Interviewer: The target is an NlpE N-terminal domain-containing protein from Thiomicrorhabdus: MKKLLLSLAVLPMIFSQAISAKEVSLKFTNLKGMSCYSTAPVGCNSDKVADTKATYFRDAKGNEKLLYQSMEYEAFPSPAEGSASFAAVESNSDKGWAVMELITLDLVNKKVSIVGARSNSIYSKPVYQLFGDIEPVM

The starting binder is a nanobody: QVQLQESGGGLVQAGGSLRLSCAASGNIDIIGSMGWYRQAPGKEREFVAAIVSSGSTYYADSVKGRFTISRDNAKNTVYLQMNSLKPEDTAVYYCASGNNDYWGQGTQVTVSS

Backbone model:
Amino acid sequence: MKKLLLSLAVLPMIFSQAISAKEVSLKFTNLKGMSCYSTAPVGCNSDKVADTKATYFRDAKGNEKLLYQSMEYEAFPSPAEGSASFAAVESNSDKGWAVMELITLDLVNKKVSIVGARSNSIYSKPVYQLFGDIEPVM
Amino acid sequence: QVQLQESGGGLVQAGGSLRLSCAASGNIDIIGSMGWYRQAPGKEREFVAAIVSSGSTYYADSVKGRFTISRDNAKNTVYLQMNSLKPEDTAVYYCASGNNDYWGQGTQVTVSS
Repeated sequence: MKKLLLSLAVLPMIFSQAISAKEVSLKFTNLKGMSCYSTAPVGCNSDKVADTKATYFRDAKGNEKLLYQSMEYEAFPSPAEGSASFAAVESNSDKGWAVMELITLDLVNKKVSIVGARSNSIYSKPVYQLFGDIEPVM
Repeated sequence: QVQLQESGGGLVQAGGSLRLSCAASGNIDIIGSMGWYRQAPGKEREFVAAIVSSGSTYYADSVKGRFTISRDNAKNTVYLQMNSLKPEDTAVYYCASGNNDYWGQGTQVTVSS
């Protein structure tokens, strides 16, 4: 199957070898999990996120990146074949907020996990984890 | 309380231009990642453009070269300059904070042929 042959143990190398960096579109589906709160009430609730696209690409300097929900994530070296990991950190010390989010792709099993934290946000998701599926686009 | 408010939509003839604004207040800061999305009747909401915390910009293929996202940190405002508008650009345009935690109410853009 061509999708398995374009598989995941070589995905970072394929992108590295593809000068001019063809963009690869992925769709994250069935994203659900838990969001946990540190204030009234302390605890966790189930959470669900709408299906959306993510785009893998290489920037002008050749760095591998993921664009997801209008955020840019930097790639980290993958310790396991068939996996890819990305992280984003955004903060503003004057407004007193920070966001940290890790996205891990299991390209063999077509699974995505998203783990994140927000500090000092009055918004309802100070710590969260989501799991879902990866579908190719195209 | 956190708010995003779009403005600048309207009716324009094909080939024309519009500039959308998204003013952020509360704990939302445009120095972080911000994006524009649009939804036409009967269609799914789609990505249009993003400006990330590093200042890099990204565009959907359908608008690349015609639309420009920018920000004014002093005004806590993100802009979408839309040039060479086509009837298929007709939609409600939404701005969103990064990670899509906060959304504006949307502004209608209608491009007549």

Where does it sit?

Designer: Across the target's strands and nearby loops. CDR1 meets target Glu90, Asn92 and Trp97, CDR2 covers target Phe57, Leu67 and Glu72, and CDR3 reaches target Gln69 and Arg118. Numbering is sequential along each chain. All structures and outcomes here are computed, not measured.

Interviewer: What happens with Gly35 to Ala in CDR1 and Gly98 to Leu in CDR3?

Designer: The pair comes out behind the reference, the best design so far, in the prediction. Gly35 grazes target Ser70, and Gly98 target Gln69 and Met71. The variant has no reliable pose, so crowding is only a guess.

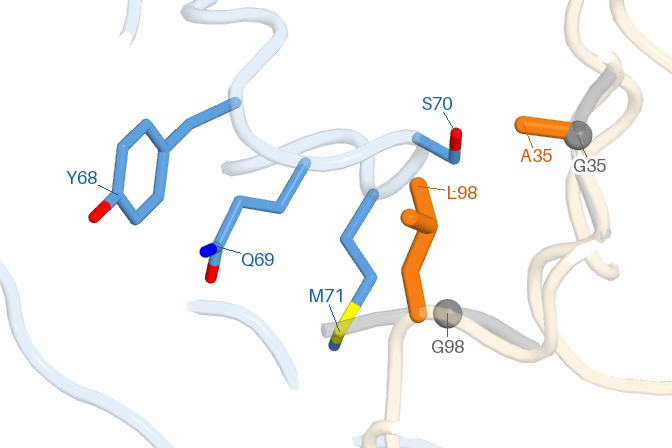
Gly35 to Ala and Gly98 to Leu overlaid on the earlier pose near target Gln69, Ser70 and Met71, with old side chains gray, new ones orange and target residues blue. The close-ups each come from a single predicted structure, whose polar contacts are dashed; a bond that most other predictions lack is treated as absent in the text.

Interviewer: And Tyr58 to Leu in CDR2, with Tyr102 to His in CDR3?

Designer: The modelled interaction gets weaker. Tyr58 rests against target Phe57 and Leu67 and hydrogen-bonds to Glu72, while Tyr102 meets target Tyr123. The variant cannot be placed confidently, and either tyrosine's loss could be responsible.

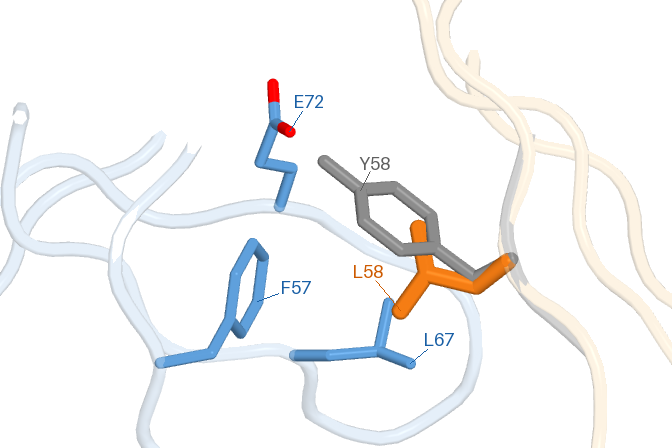
Tyr58 to Leu on the earlier pose, beside target Phe57, Leu67 and Glu72.

Interviewer: What about Gly32 to Ser with Ser33 to Gly, in CDR1?

Designer: Together they are predicted to be neutral, so the reference stays. Position 33 gives up packing against target Met71 and hydrogen bonding to Glu90, while Ser32 settles against target Trp97, perhaps compensating.

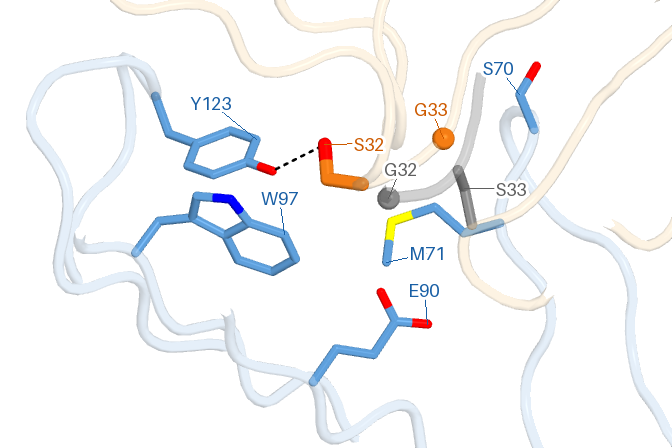
Gly32 to Ser and Ser33 to Gly, with target Met71, Glu90 and Trp97.

Interviewer: Gly35 to Ser, alone?

Designer: That is predicted to weaken binding. Glycine just reaches target Ser70, and serine yields no dependable pose. Alanine here was also part of a losing pair, suggesting little room for a side chain.

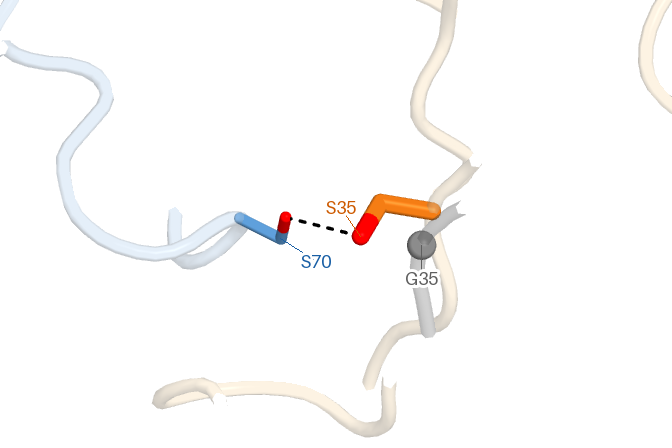
Gly35 to Ser, beside target Ser70.

Interviewer: How does Ser56 to Glu in CDR2 fare?

Designer: It comes out ahead in the prediction and becomes the reference. Both residues only brush target Glu72, so the contacts don't explain the gain.

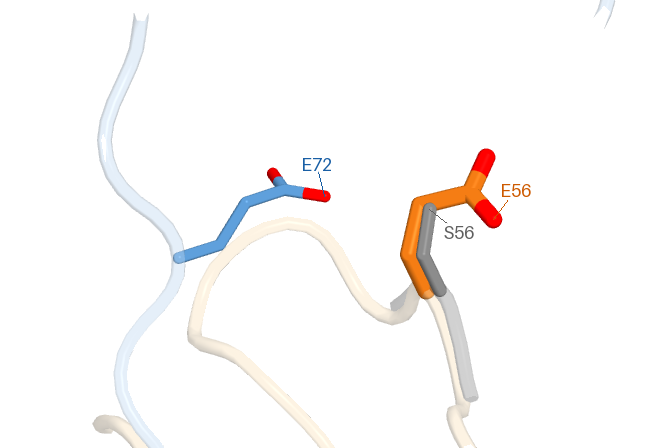
Ser56 to Glu, near target Glu72.

Interviewer: And Asn99 to Gly in CDR3?

Designer: The modelled interaction gets stronger, and the mutation is kept. Asparagine's contacts with target Met71, Arg118 and Tyr128 go, but the backbone-to-backbone hydrogen bond with target Gln69 survives. Glycine's flexibility may let that pairing form with less strain.

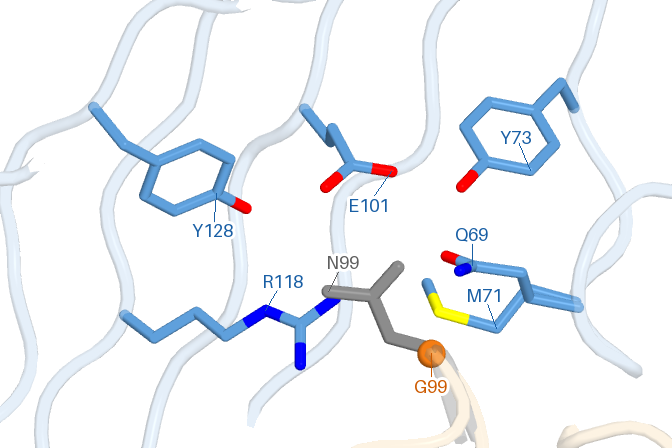
Asn99 to Gly, with target Gln69, Met71, Arg118 and Tyr128.

Interviewer: What does Ser33 to Ile do?

Designer: It is predicted to be strongly deleterious. In this reference, serine lies lightly against target Ser70, Met71 and Glu90. Isoleucine gives no trustworthy pose; a branched, nonpolar group may fit poorly beside that glutamate.

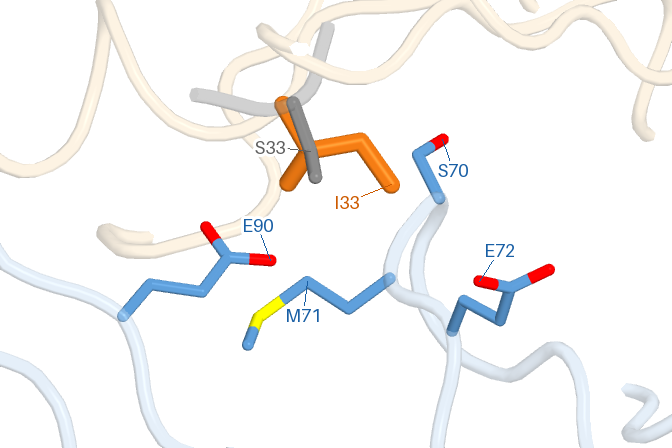
Ser33 to Ile on the earlier pose, near target Ser70, Met71 and Glu90.

Interviewer: Ser53 to Tyr in CDR2, with Glu56 back to Ser?

Designer: This round is predicted to strengthen binding, and both mutations carry forward. Ser53 hydrogen-bonds to target Glu90, whereas tyrosine lies against it and bonds to the backbone of target Ser91. Binder Asp29 and Ser33 also regain hydrogen bonds. Position 56 still only brushes target Glu72, so the ring is the likelier contributor, though it isn't isolated.

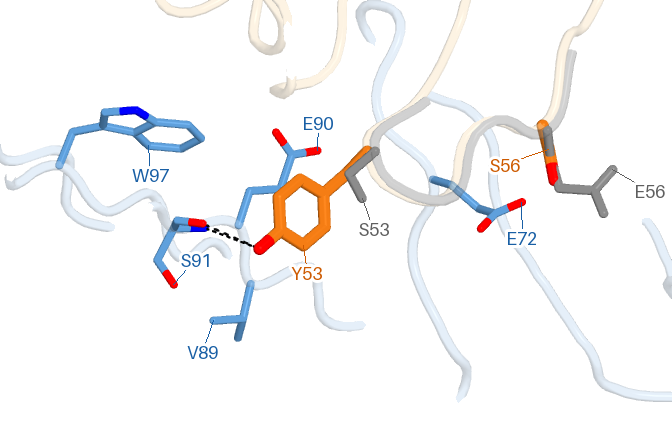
Ser53 to Tyr and Glu56 to Ser, with target Glu72, Glu90 and Ser91.

Interviewer: What about Ser33 to Val, with Asp101 to Thr in CDR3?

Designer: They fall far behind in the prediction. Ser33 hydrogen-bonds to target Glu90 and Asp101 forms a salt bridge with target Arg118, but the variant's placement is uncertain. Valine branches like isoleucine, making position 33 a suspect without clearing the other mutation.

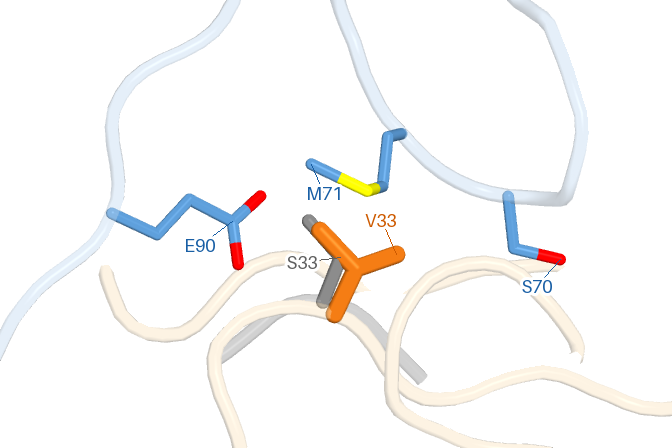
Ser33 to Val on the earlier pose, near target Ser70, Met71 and Glu90.

Interviewer: And Met34 to Leu in CDR1, with Tyr58 to Phe?

Designer: The modelled interaction gets much weaker. Position 34 skims target Ser70 either way. Phenylalanine keeps the packing against target Phe57 and Leu67 but lacks the hydroxyl that bonds to Glu72, and binder Asp29 loses hold of target Trp97. The hydroxyl may matter, though leucine could also disturb CDR1.

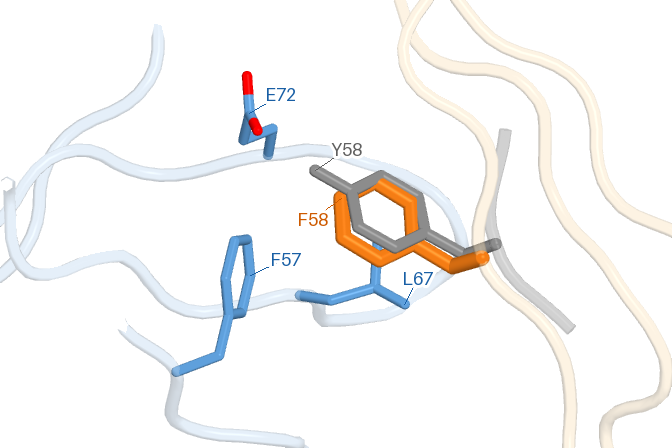
Tyr58 to Phe, with target Phe57, Leu67 and Glu72.

Interviewer: Ile31 to Thr, in CDR1?

Designer: It is predicted to be beneficial and joins the reference. Both residues make only glancing contact with target Asn92 and Trp97, leaving the gain unexplained.

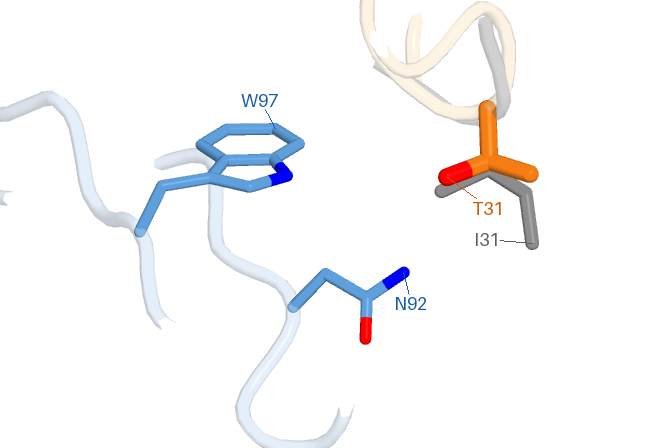
Ile31 to Thr, near target Asn92 and Trp97.

Interviewer: How about Asp101 to Glu?

Designer: The prediction is about level, so aspartate stays. The longer glutamate keeps the salt bridge to target Arg118 and also reaches target Lys125, without evident benefit.

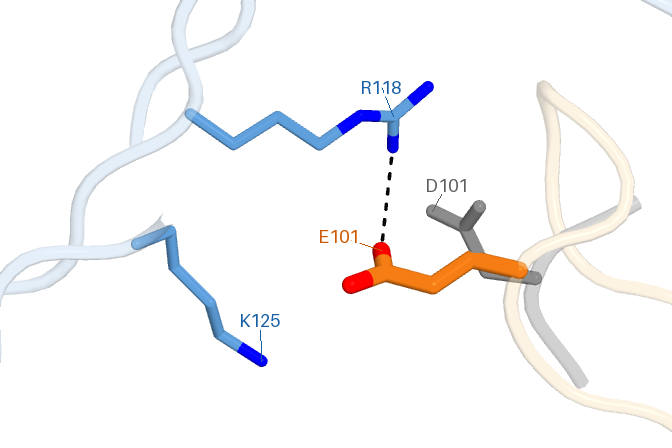
Asp101 to Glu, with target Arg118 and Lys125.

Interviewer: What happens with Gly32 to Tyr?

Designer: Binding is predicted to weaken. Glycine hardly meets target Glu90 and Trp97, while tyrosine presses against both, plus target Met71, Val99 and Tyr123. However, binder Ser33 loses its packing and its hydrogen bonds to target Glu90. The ring seems to displace contacts worth more than its own.

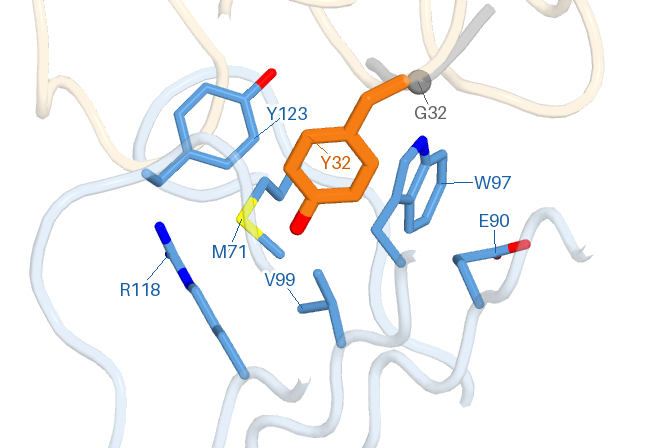
Gly32 to Tyr, among target Met71, Glu90, Trp97, Val99 and Tyr123.

Interviewer: And Tyr53 to Phe?

Designer: That is predicted to be neutral, and tyrosine remains. The hydrogen bond to the target's Ser91 backbone disappears while packing against Glu90 and Ser91 persists, suggesting the ring matters more than its hydroxyl.

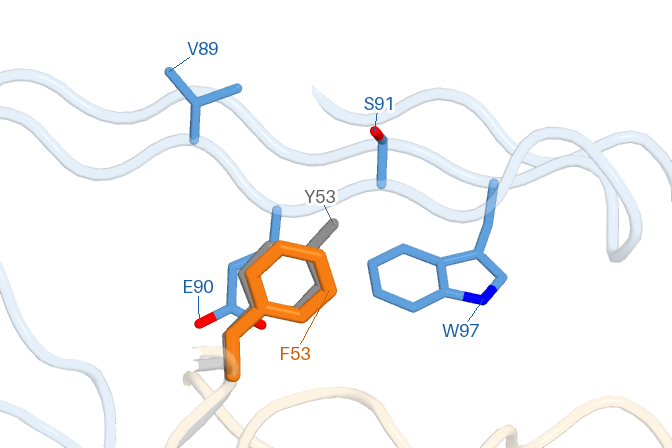
Tyr53 to Phe, with target Glu90 and Ser91.

Interviewer: Gly98 to Leu, by itself?

Designer: It comes out behind in the prediction. Glycine grazes target Gln69, Met71 and Arg118; leucine leans on target Trp97 and Val99 and makes a backbone hydrogen bond to Arg118. Binder Gly99 loses its backbone pairing with target Gln69, which may outweigh those gains.

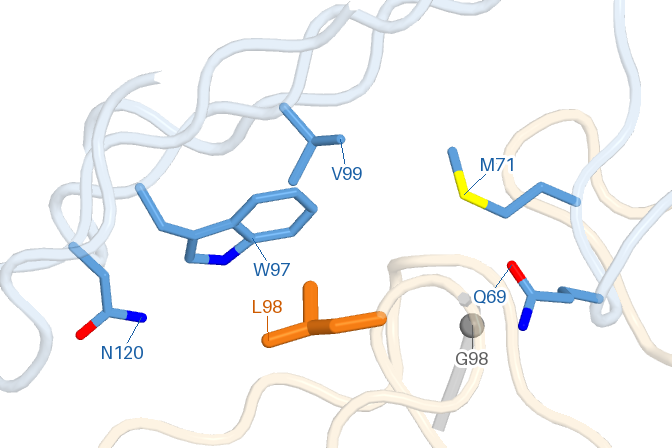
Gly98 to Leu, near target Gln69, Met71, Trp97 and Val99.

Interviewer: What does Asp101 to Asn do?

Designer: The modelled interaction is essentially unchanged, and the reference stands. Uncharged asparagine loses the salt bridge and scarcely reaches target Arg118, so that charge pair appears dispensable, although binder Asn27 gains packing against target Ile122.

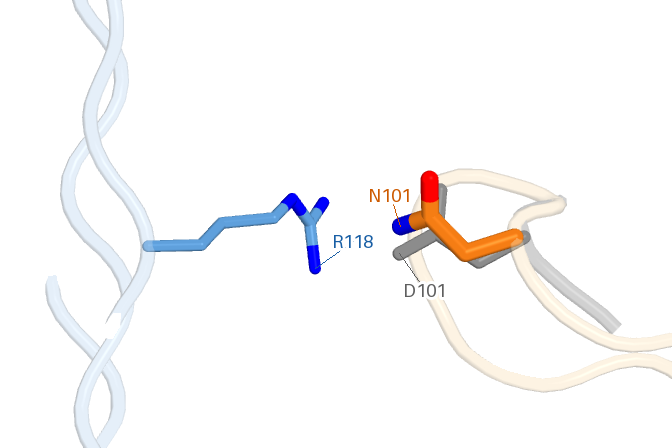
Asp101 to Asn, beside target Arg118.

Interviewer: And Asp29 to Asn in CDR1?

Designer: This mutation is predicted to be deleterious. Aspartate hydrogen-bonds to target Asn92 and Trp97, while asparagine only rests against target Lys95 and Trp97. The carboxylate is probably the better acceptor for those amide and indole donors.

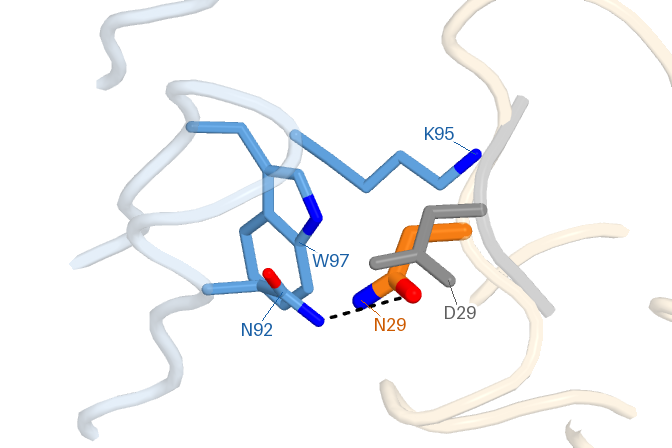
Asp29 to Asn, with target Asn92, Lys95 and Trp97.

Interviewer: Which design is best overall?

Designer: The one carrying Ile31 to Thr, Ser53 to Tyr and Asn99 to Gly, far ahead of the start in the prediction: QVQLQESGGGLVQAGGSLRLSCAASGNIDITGSMGWYRQAPGKEREFVAAIVYSGSTYYADSVKGRFTISRDNAKNTVYLQMNSLKPEDTAVYYCASGGNDYWGQGTQVTVSS

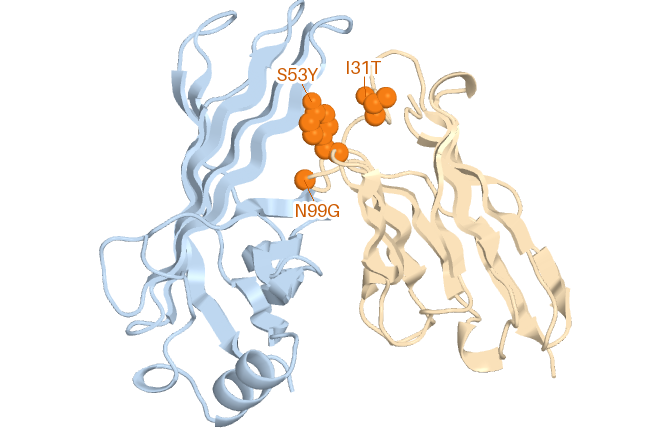
The final complex, with the target pale blue, the binder pale orange and side chains that differ from the start as orange spheres.

Interviewer: What does this target want from a binder?

Designer: The predictions favor Asp29 bonding to target Asn92 and Trp97, a small residue such as Ser33 beside target Glu90, and an aromatic ring at 53 against target Glu90 and Ser91. They favor keeping Tyr58, with its ring on target Phe57 and Leu67 and its hydroxyl toward Glu72. Gly99 suits the backbone pairing with target Gln69, and threonine is preferred to isoleucine at 31. Framework Tyr37, Glu44 and Phe47 also contact the target, but no round varies them. Binder position 101 tolerates Asp, Glu or Asn.

The predictions argue for keeping glycine at 35 and 98, and against a large ring at 32 or branched nonpolar residues at 33. Extra packing appears a poor trade when it costs the hydrogen bonds to target Gln69 or Glu90.